The target was a carbohydrate-binding domain-containing protein from Bacteroidales.

Target sequence: MHLFRLTAASCNPLATNQIIIVIMDIERILKTRENAIYYGIGEYQKDCFGWVGGNAPACFDDKYLSDKDNLYFYLTFQNPLNPNKQISIFTPEFDVALEYNTYPDCKLLLVEHELSSQSKSDRYKHPEIDEIYSIYEMSTEKDMPEKNCAIKFGGNVMPIQWGLDNDGKVVKDGNSFIFQINEICMKDISVFMAGCIYVYGKIEGNKVTNPFVAYWEYS

Starting minibinder sequence: SEMKKVKQQEKNKREIFDKYKKAGNKKKLKRFLKVNIHQLKQLLARGIKSEADEKFYKVLIKDIGLVLS

Modelled complex:
Amino acid sequence: MHLFRLTAASCNPLATNQIIIVIMDIERILKTRENAIYYGIGEYQKDCFGWVGGNAPACFDDKYLSDKDNLYFYLTFQNPLNPNKQISIFTPEFDVALEYNTYPDCKLLLVEHELSSQSKSDRYKHPEIDEIYSIYEMSTEKDMPEKNCAIKFGGNVMPIQWGLDNDGKVVKDGNSFIFQINEICMKDISVFMAGCIYVYGKIEGNKVTNPFVAYWEYS
Amino acid sequence: SEMKKVKQQEKNKREIFDKYKKAGNKKKLKRFLKVNIHQLKQLLARGIKSEADEKFYKVLIKDIGLVLS
């Protein structure tokens, strides 16, 4: 996380600058959508709050996530709009995820939760992911539709499948695109056939409420 | 244009198929088949309405054929 500072004011300029930066980020990334926050992956760093693969955040050790489907951890990262929270993505096994890949029936689960380190328990470890990588923020810059990145937060949604109106119904129901996950940038990880996961939610003032996985697509 | 998007998706699909075929990854090839069949069902349910849709239909049929051959 980069911290910007203004040193010229008599009040706490760091706290004021942080509030201004967050407001400008949501305006440019989620309202005008001229910018996006781009994330990459790298060597796993213990004590980071963003990773793909491995074990779920420890806060899930005691939690029941679903009564109908076995769910496996995919990735987590710090919410750039609320850095005291993490966003975690879970998926059922591939055949279920594929059969239920479109809104409103998508069975990928998003949970927003307090910051939590990786669990020592493999309770939710995905059986097809042997690797673990850290997820880190690379940049905030102009939205570039063809830029490859692990997560694009904000900007304009970039579908990868022709002929589908996957976002039409979710937008008609009053939801807005928030971020997408691009598995092609996850090195050897291939749970979704190098596809993309699309998260929508409601933009209310300067925050996102009720974020959820609306659909995923594949090449 | 719409046709350019379909042609780009066709190119991406060939790269993915070739990768899994070259690696001998039977599990991923079976999944490649499943996703193309699933995508074909979605297209047919929506309807083929444009030249781009017709091209995409042909791409999906070819991908299915490649796996089954």

All structures and binding outcomes here were predicted by a computer model of the interface, not measured.

## Mutant 1: Asn12→Ile

Asn12→Ile, in the binder's first helix, came out behind the starting sequence in the prediction. Isoleucine rested against target Ser219, which asparagine had only grazed, but binder Gln9 and Lys13 lost their hydrogen bonds to the backbone of target Trp162 and Ser219. Those losses may have outweighed the added packing, and the starting design remained the parent sequence.

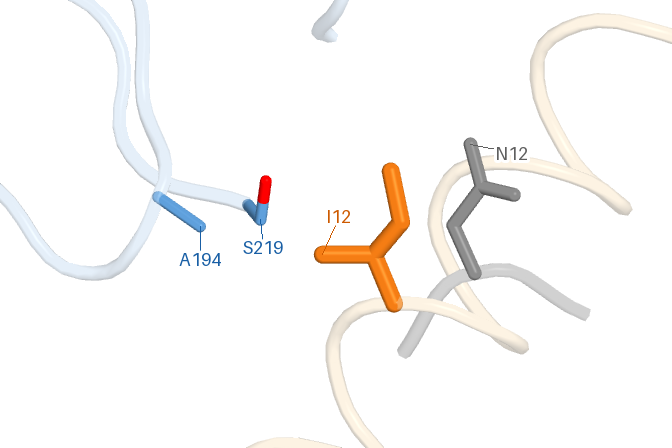
Asn12→Ile near target Ala194 and Ser219, with the old side chain in gray, the new one in orange and target residues in blue. Dashes in these pictures mark polar contacts in a single prediction; the text follows the consensus of the predictions, so the two can differ.

## Mutant 2: Gln9→Asp and Arg46→Phe

Together, Gln9→Asp in helix 1 and Arg46→Phe in helix 2 were predicted to be neutral and were not kept. The original residues had hydrogen-bonded to the backbone of a target loop, at Trp162 and Gly163, whereas their replacements hardly reached the target. New contacts elsewhere, including a hydrogen bond from binder His38 to target Asn101, may have compensated.

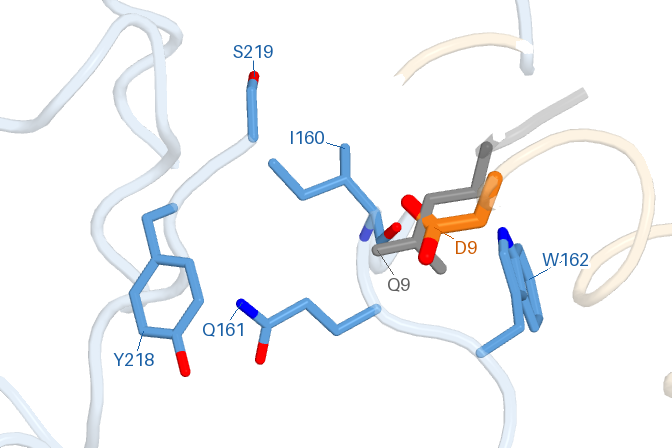
Gln9→Asp beside target Ile160, Gln161 and Trp162.

## Mutant 3: Tyr20→Ala

The modelled interaction was essentially unchanged by Tyr20→Ala in helix 1, so the parent sequence stayed. Alanine gave up the tyrosine's hydrogen bond to target Ser190 and its packing against target Met193. That such a large side chain could go suggested that these contacts contributed little.

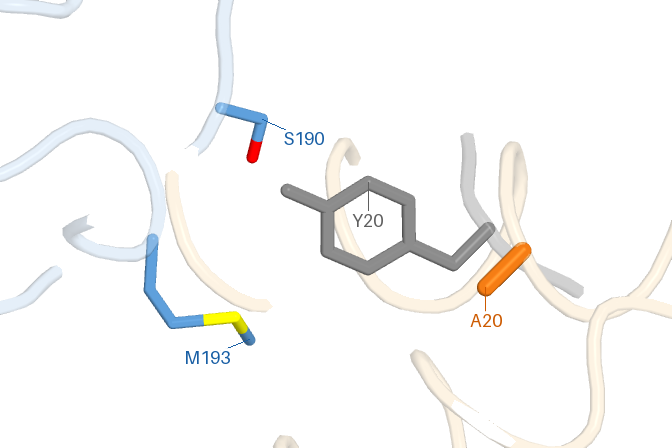
Tyr20→Ala with target Ser190 and Met193.

## Mutant 4: Arg31→Lys

Arg31→Lys, in helix 2, came out ahead in the prediction and entered the parent sequence. Like arginine, lysine lay against target Phe94 and Met193 and formed a salt bridge with target Glu128, but it added a hydrogen bond to the backbone of target Val191. Binder Val35 also gained contact with target Met193, although binder Lys27 lost its salt bridge. The smaller charged tip probably fitted this partly hydrophobic, partly polar site better.

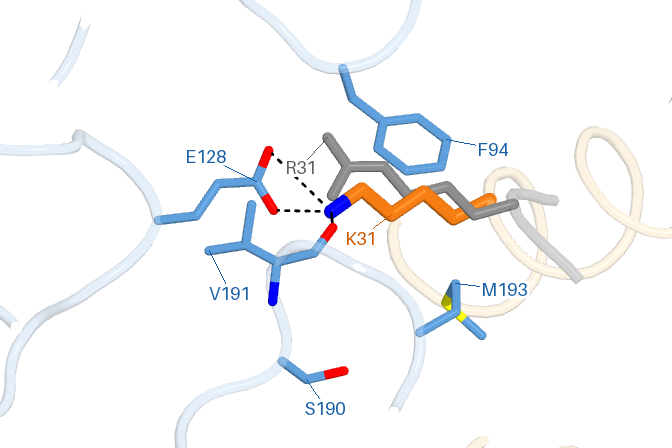
Arg31→Lys among target Phe94, Glu128, Val191 and Met193.

## Mutant 5: Phe56→Asp

With Phe56→Asp in helix 3, the modelled interaction got weaker, and the mutation was dropped. Phenylalanine had leaned against target Trp162, while aspartate made no lasting contact with the target. Binder Gln9, Lys13 and Gln42 also lost hydrogen bonds. A short, charged side chain was probably a poor substitute for a hydrophobic one beside the tryptophan ring.

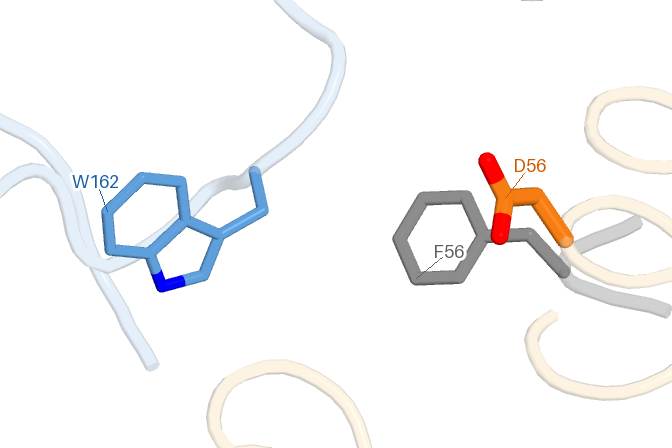
Phe56→Asp next to target Trp162.

## Mutant 6: Glu2→Ile

Glu2→Ile, at the start of helix 1, was predicted to be deleterious and was discarded. Both side chains lay against target Trp162, and the only other change was a new contact between binder Gln42 and target Leu164. The contacts did not explain this result.

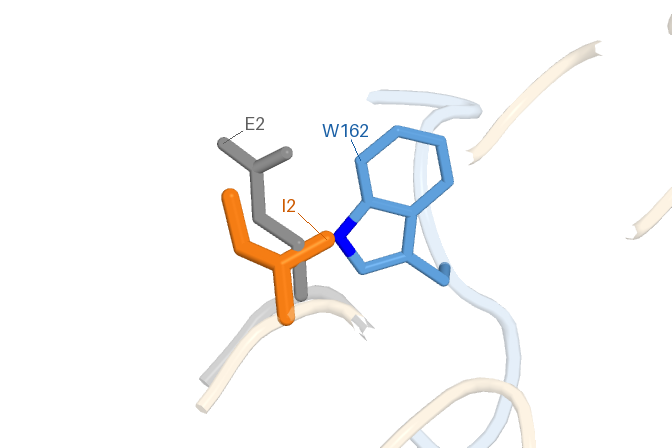
Glu2→Ile alongside target Trp162.

## Mutant 7: Lys31→Ile and Val35→Asp

The helix 2 pair Lys31→Ile and Val35→Asp came out far behind in the prediction and was rejected. The model could not place this mutant reliably, leaving only the old contacts to reason from. Isoleucine could not reproduce the lysine's salt bridge or side-chain hydrogen bond, and aspartate put a charge where valine had nestled among target Phe94, Leu98, Met193 and Tyr218. Burying an unpaired charge is generally costly, but either mutation could have been responsible.

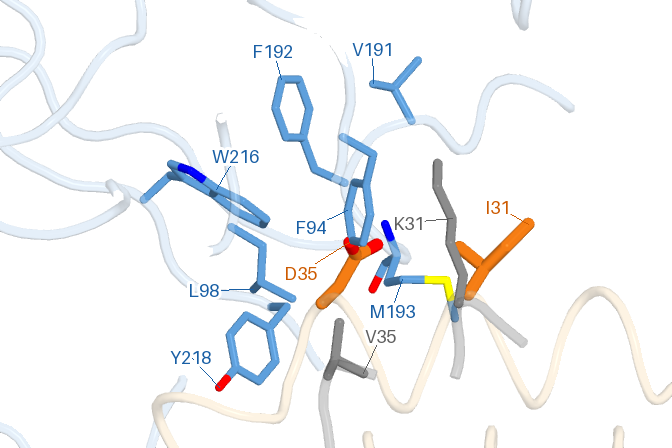
Lys31→Ile and Val35→Asp, laid onto the pose of the parent sequence, with target Phe94, Leu98, Val191, Met193 and Tyr218.

## Mutant 8: Val35→Ile

Val35→Ile finished level with the parent sequence in the prediction, and valine was retained. Isoleucine touched the same target residues, Phe94, Leu98, Met193 and Tyr218, and its backbone still hydrogen-bonded to that tyrosine. This hydrophobic patch apparently had room for an extra carbon but offered no reward for it.

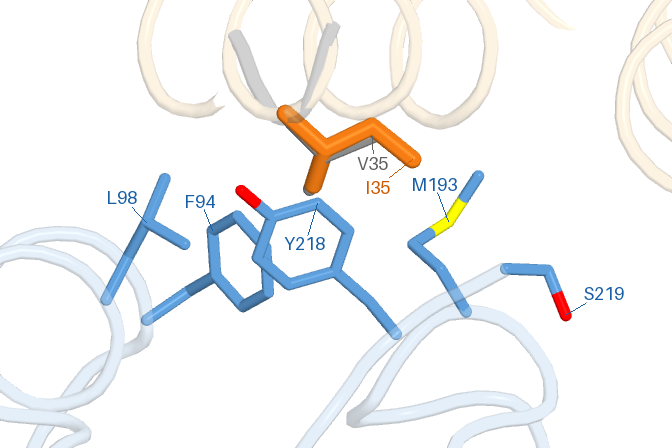
Val35→Ile against target Phe94, Leu98, Met193 and Tyr218.

## Mutant 9: Phe56→Leu

The modelled interaction got stronger with Phe56→Leu, which was carried forward. Leucine only brushed target Trp162, where phenylalanine had sat snugly. Elsewhere, binder Lys4 gained a salt bridge to target Glu146, while binder Gln9 and Gln42 lost hydrogen bonds. The contacts gave no clear explanation, though a smaller side chain that stayed hydrophobic, unlike aspartate, may have let the helices settle differently around the tryptophan.

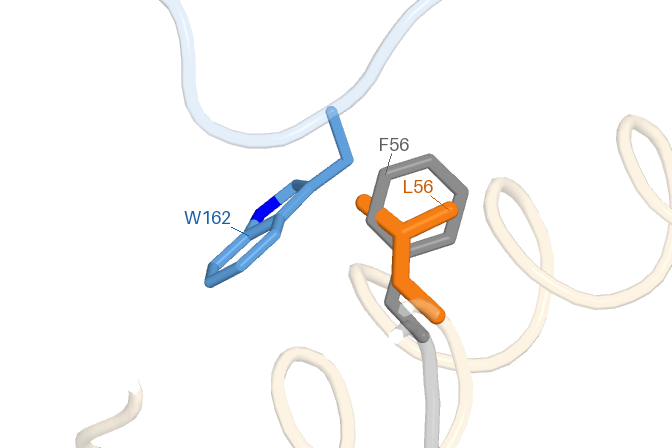
Phe56→Leu beside target Trp162.

## Mutant 10: Val35→Thr and Asp53→Lys

Combining Val35→Thr with Asp53→Lys in helix 3 was predicted to be deleterious, and neither was kept. Threonine preserved the valine's contacts, and the new lysine hydrogen-bonded to the backbone of target Trp162. However, binder Glu2, Lys4 and Lys5 lost their respective contacts with target Trp162, Glu146 and Pro159. Either this loosening of helix 1 or a polar hydroxyl in the hydrophobic patch might have accounted for the result.

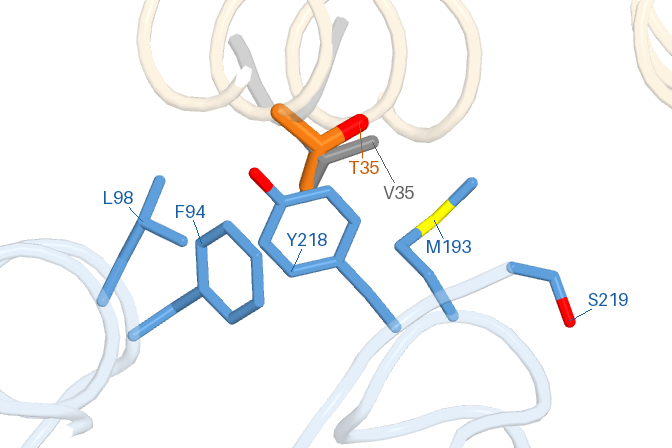
Val35→Thr among target Phe94, Leu98, Met193 and Tyr218.

## Mutant 11: Tyr20→Leu

Tyr20→Leu made no appreciable difference to the prediction and was not adopted. Leucine lacked the hydrogen bond to target Ser190 and scarcely reached target Met193, and salt bridges from binder Lys4 and Lys28 disappeared as well. As with alanine, the interface seemed to depend little on binder position 20.

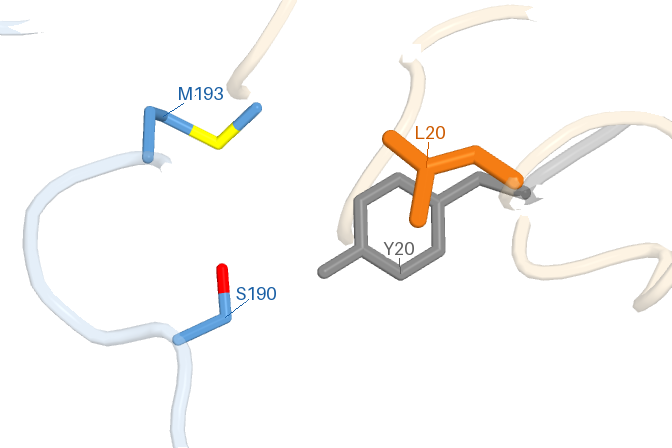
Tyr20→Leu near target Ser190 and Met193.

## Mutant 12: Lys28→Arg and Ala52→Gly

Lys28→Arg in helix 2 and Ala52→Gly in helix 3 were jointly predicted to be neutral, leaving the parent sequence as it was. Arginine traded the lysine's bonds to target Glu128 and Ser190 for packing against that serine and a hydrogen bond to the backbone of target Asp188. Glycine largely lost touch with target Trp162, but binder Gln9 regained its hydrogen bond there. Gains and losses plausibly cancelled.

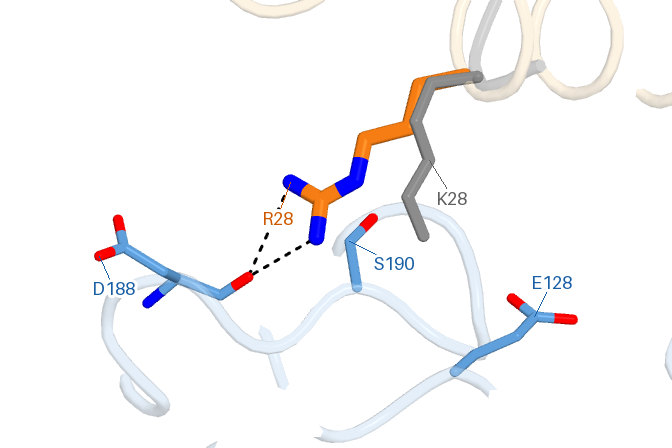
Lys28→Arg with target Glu128, Asp188 and Ser190.

## Mutant 13: Gln8→Arg and Gln9→Leu

The neighboring helix 1 mutations Gln8→Arg and Gln9→Leu were predicted to be beneficial, and both joined the parent sequence. Binder position 8 made no persistent target contact before or after. At position 9, glutamine had rested on target Gln161, whereas leucine lay against target Trp162 and Ser219. Binder Lys5 and Asn12 also gained hydrogen bonds, to target Gln161 and Ser219 respectively. Hydrophobic packing on the tryptophan seemed the likelier cause, although the mutations were not tested separately.

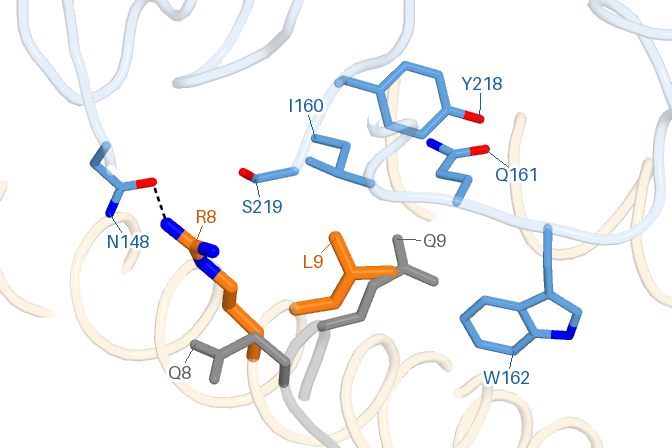
Gln9→Leu and Gln8→Arg with target Asn148, Gln161, Trp162 and Ser219.

## Mutant 14: Leu9→Val and Arg46→Lys

The mutant carrying Leu9→Val and Arg46→Lys fell behind in the prediction and was set aside. Lysine kept the arginine's contact with target Gly163, but valine only skimmed target Ile160 and Trp162, and binder Lys4, Lys5 and Asn12 lost polar contacts. Valine may have been too short to fill the leucine's place, though a cost from the lysine could not be excluded.

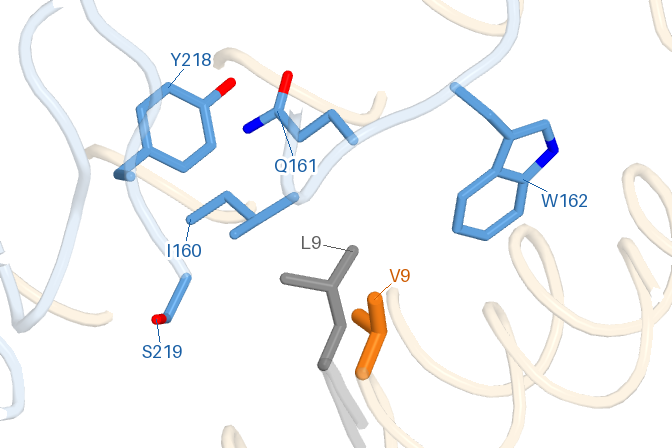
Leu9→Val near target Ile160, Trp162 and Ser219.

## Mutant 15: Arg8→Asn

Arg8→Asn left the modelled interaction about as strong as before, and arginine stayed. Neither side chain engaged the target steadily, and binder Gln42 lost its hydrogen bond to target Tyr218 without evident cost. A positive charge at binder position 8 thus appeared unnecessary.

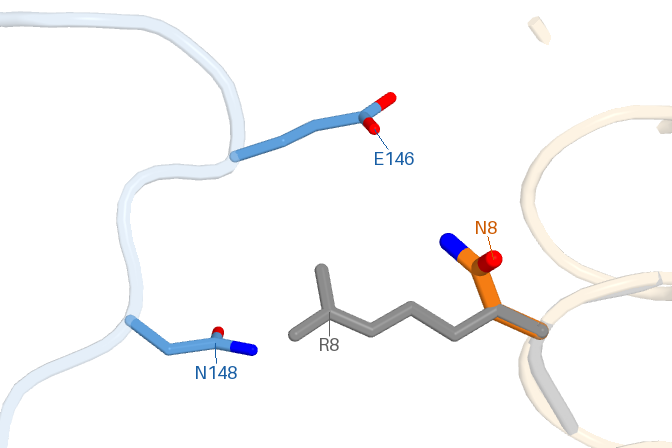
Arg8→Asn with target Glu146 and Asn148.

## Mutant 16: Leu9→Val and Leu56→Ile

Pairing Leu9→Val with Leu56→Ile weakened the modelled interaction, so both leucines remained. Isoleucine lay against target Trp162, as binder Leu56 did in the current parent sequence. Valine again made only glancing contacts, and binder Asn12 lost its hold on target Ser219. The similar result from both mutants containing Leu9→Val pointed to a need for leucine's reach, although neither isolated it.

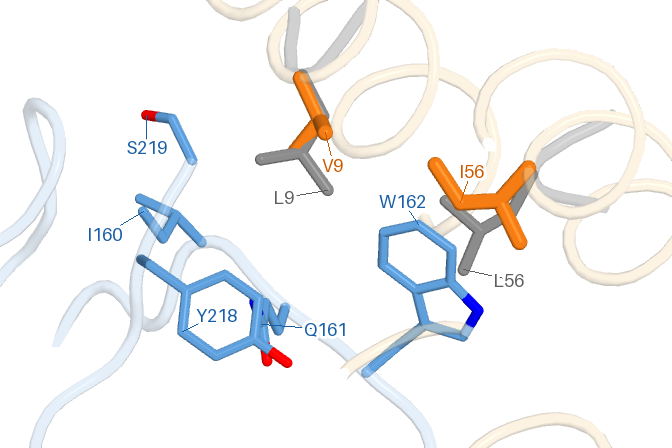
Leu9→Val and Leu56→Ile around target Ile160, Trp162 and Ser219.

## Mutant 17: His38→Tyr and Arg46→Ile

His38→Tyr with Arg46→Ile, both in helix 2, came out behind in the prediction and was not carried forward. Tyrosine still rested against target Leu98 and Tyr218 but lacked the histidine's hydrogen bonds to them, and binder Gln39 lost its backbone hydrogen bond to target Tyr218. Isoleucine touched target Leu164 in place of Gly163. The missing hydrogen bonds offered a plausible reason, but each mutation's share was unknown.

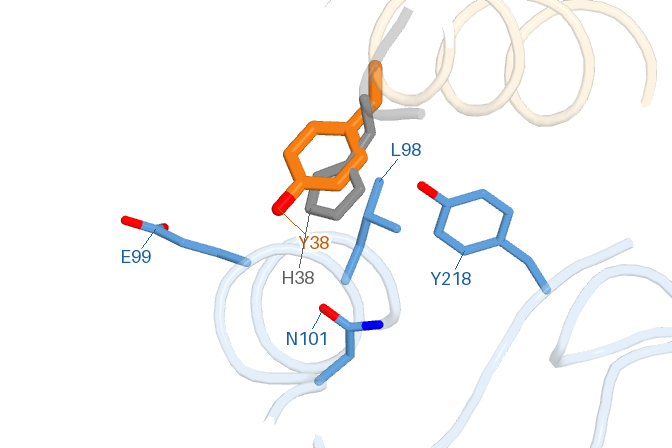
His38→Tyr beside target Leu98, Glu99, Asn101 and Tyr218.

## Mutant 18: Arg8→Leu

Arg8→Leu was predicted to be neutral and was not adopted. Leucine, like arginine, found no stable partner on the target, while binder Lys31 gained a hydrogen bond and binder Gln42 lost one. Charged, polar and hydrophobic residues had now fared alike at binder position 8, supporting the inference that Gln9→Leu drove the gain in mutant 13.

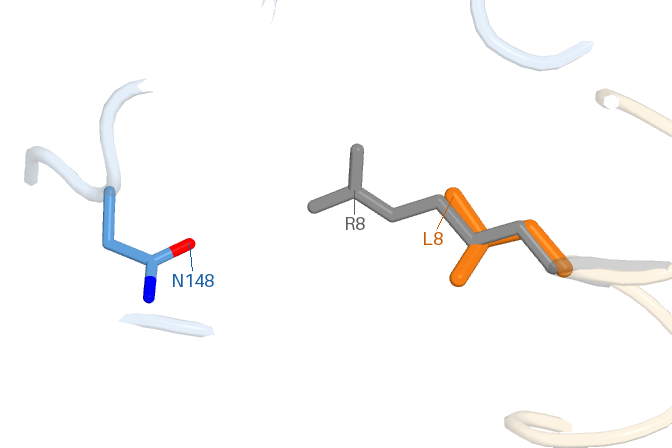
Arg8→Leu near target Asn148.

## The final design and what the predictions favored

The best design was mutant 13, which carried Gln8→Arg, Gln9→Leu, Arg31→Lys and Phe56→Leu. It came out far ahead of the starting sequence in the prediction, and its interface was modelled with confidence.

Final sequence: SEMKKVKRLEKNKREIFDKYKKAGNKKKLKKFLKVNIHQLKQLLARGIKSEADEKLYKVLIKDIGLVLS

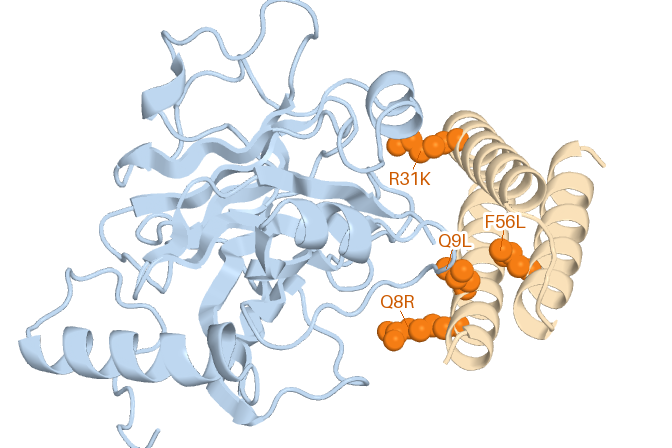
The whole final complex, with the target in pale blue, the binder in pale orange and the side chains that differ from the start as orange spheres.

The predictions favored a binder that covered two regions of the target. The first was the loop residue Trp162, surrounded by binder Glu2, Lys5, Val6 and Leu9 from helix 1 and Ala52, Asp53 and Leu56 from helix 3. Leucine appeared to suit binder position 9 through its hydrophobic reach, and at position 56 it was preferred to phenylalanine. Adding hydrophobicity was not always rewarded, however, as Glu2→Ile showed.

The second was the target patch of Phe94, Leu98, Met193 and Tyr218, covered by helix 2. Here the predictions favored valine or isoleucine at binder position 35, flanked by residues that could both pack and form polar bonds. These were lysine at position 31, reaching target Glu128 and the Val191 backbone, and probably histidine at position 38, bonding to target Leu98 and Tyr218.

Binder positions 8 and 20 tolerated the substitutions tried. The predictions argued against aspartate at position 56 and isoleucine at positions 2 and 12. With less certainty, because the mutations came in pairs, they also argued against shortening binder Leu9, giving up the polar bonds of binder Lys31 or His38, and placing a polar or charged side chain at position 35.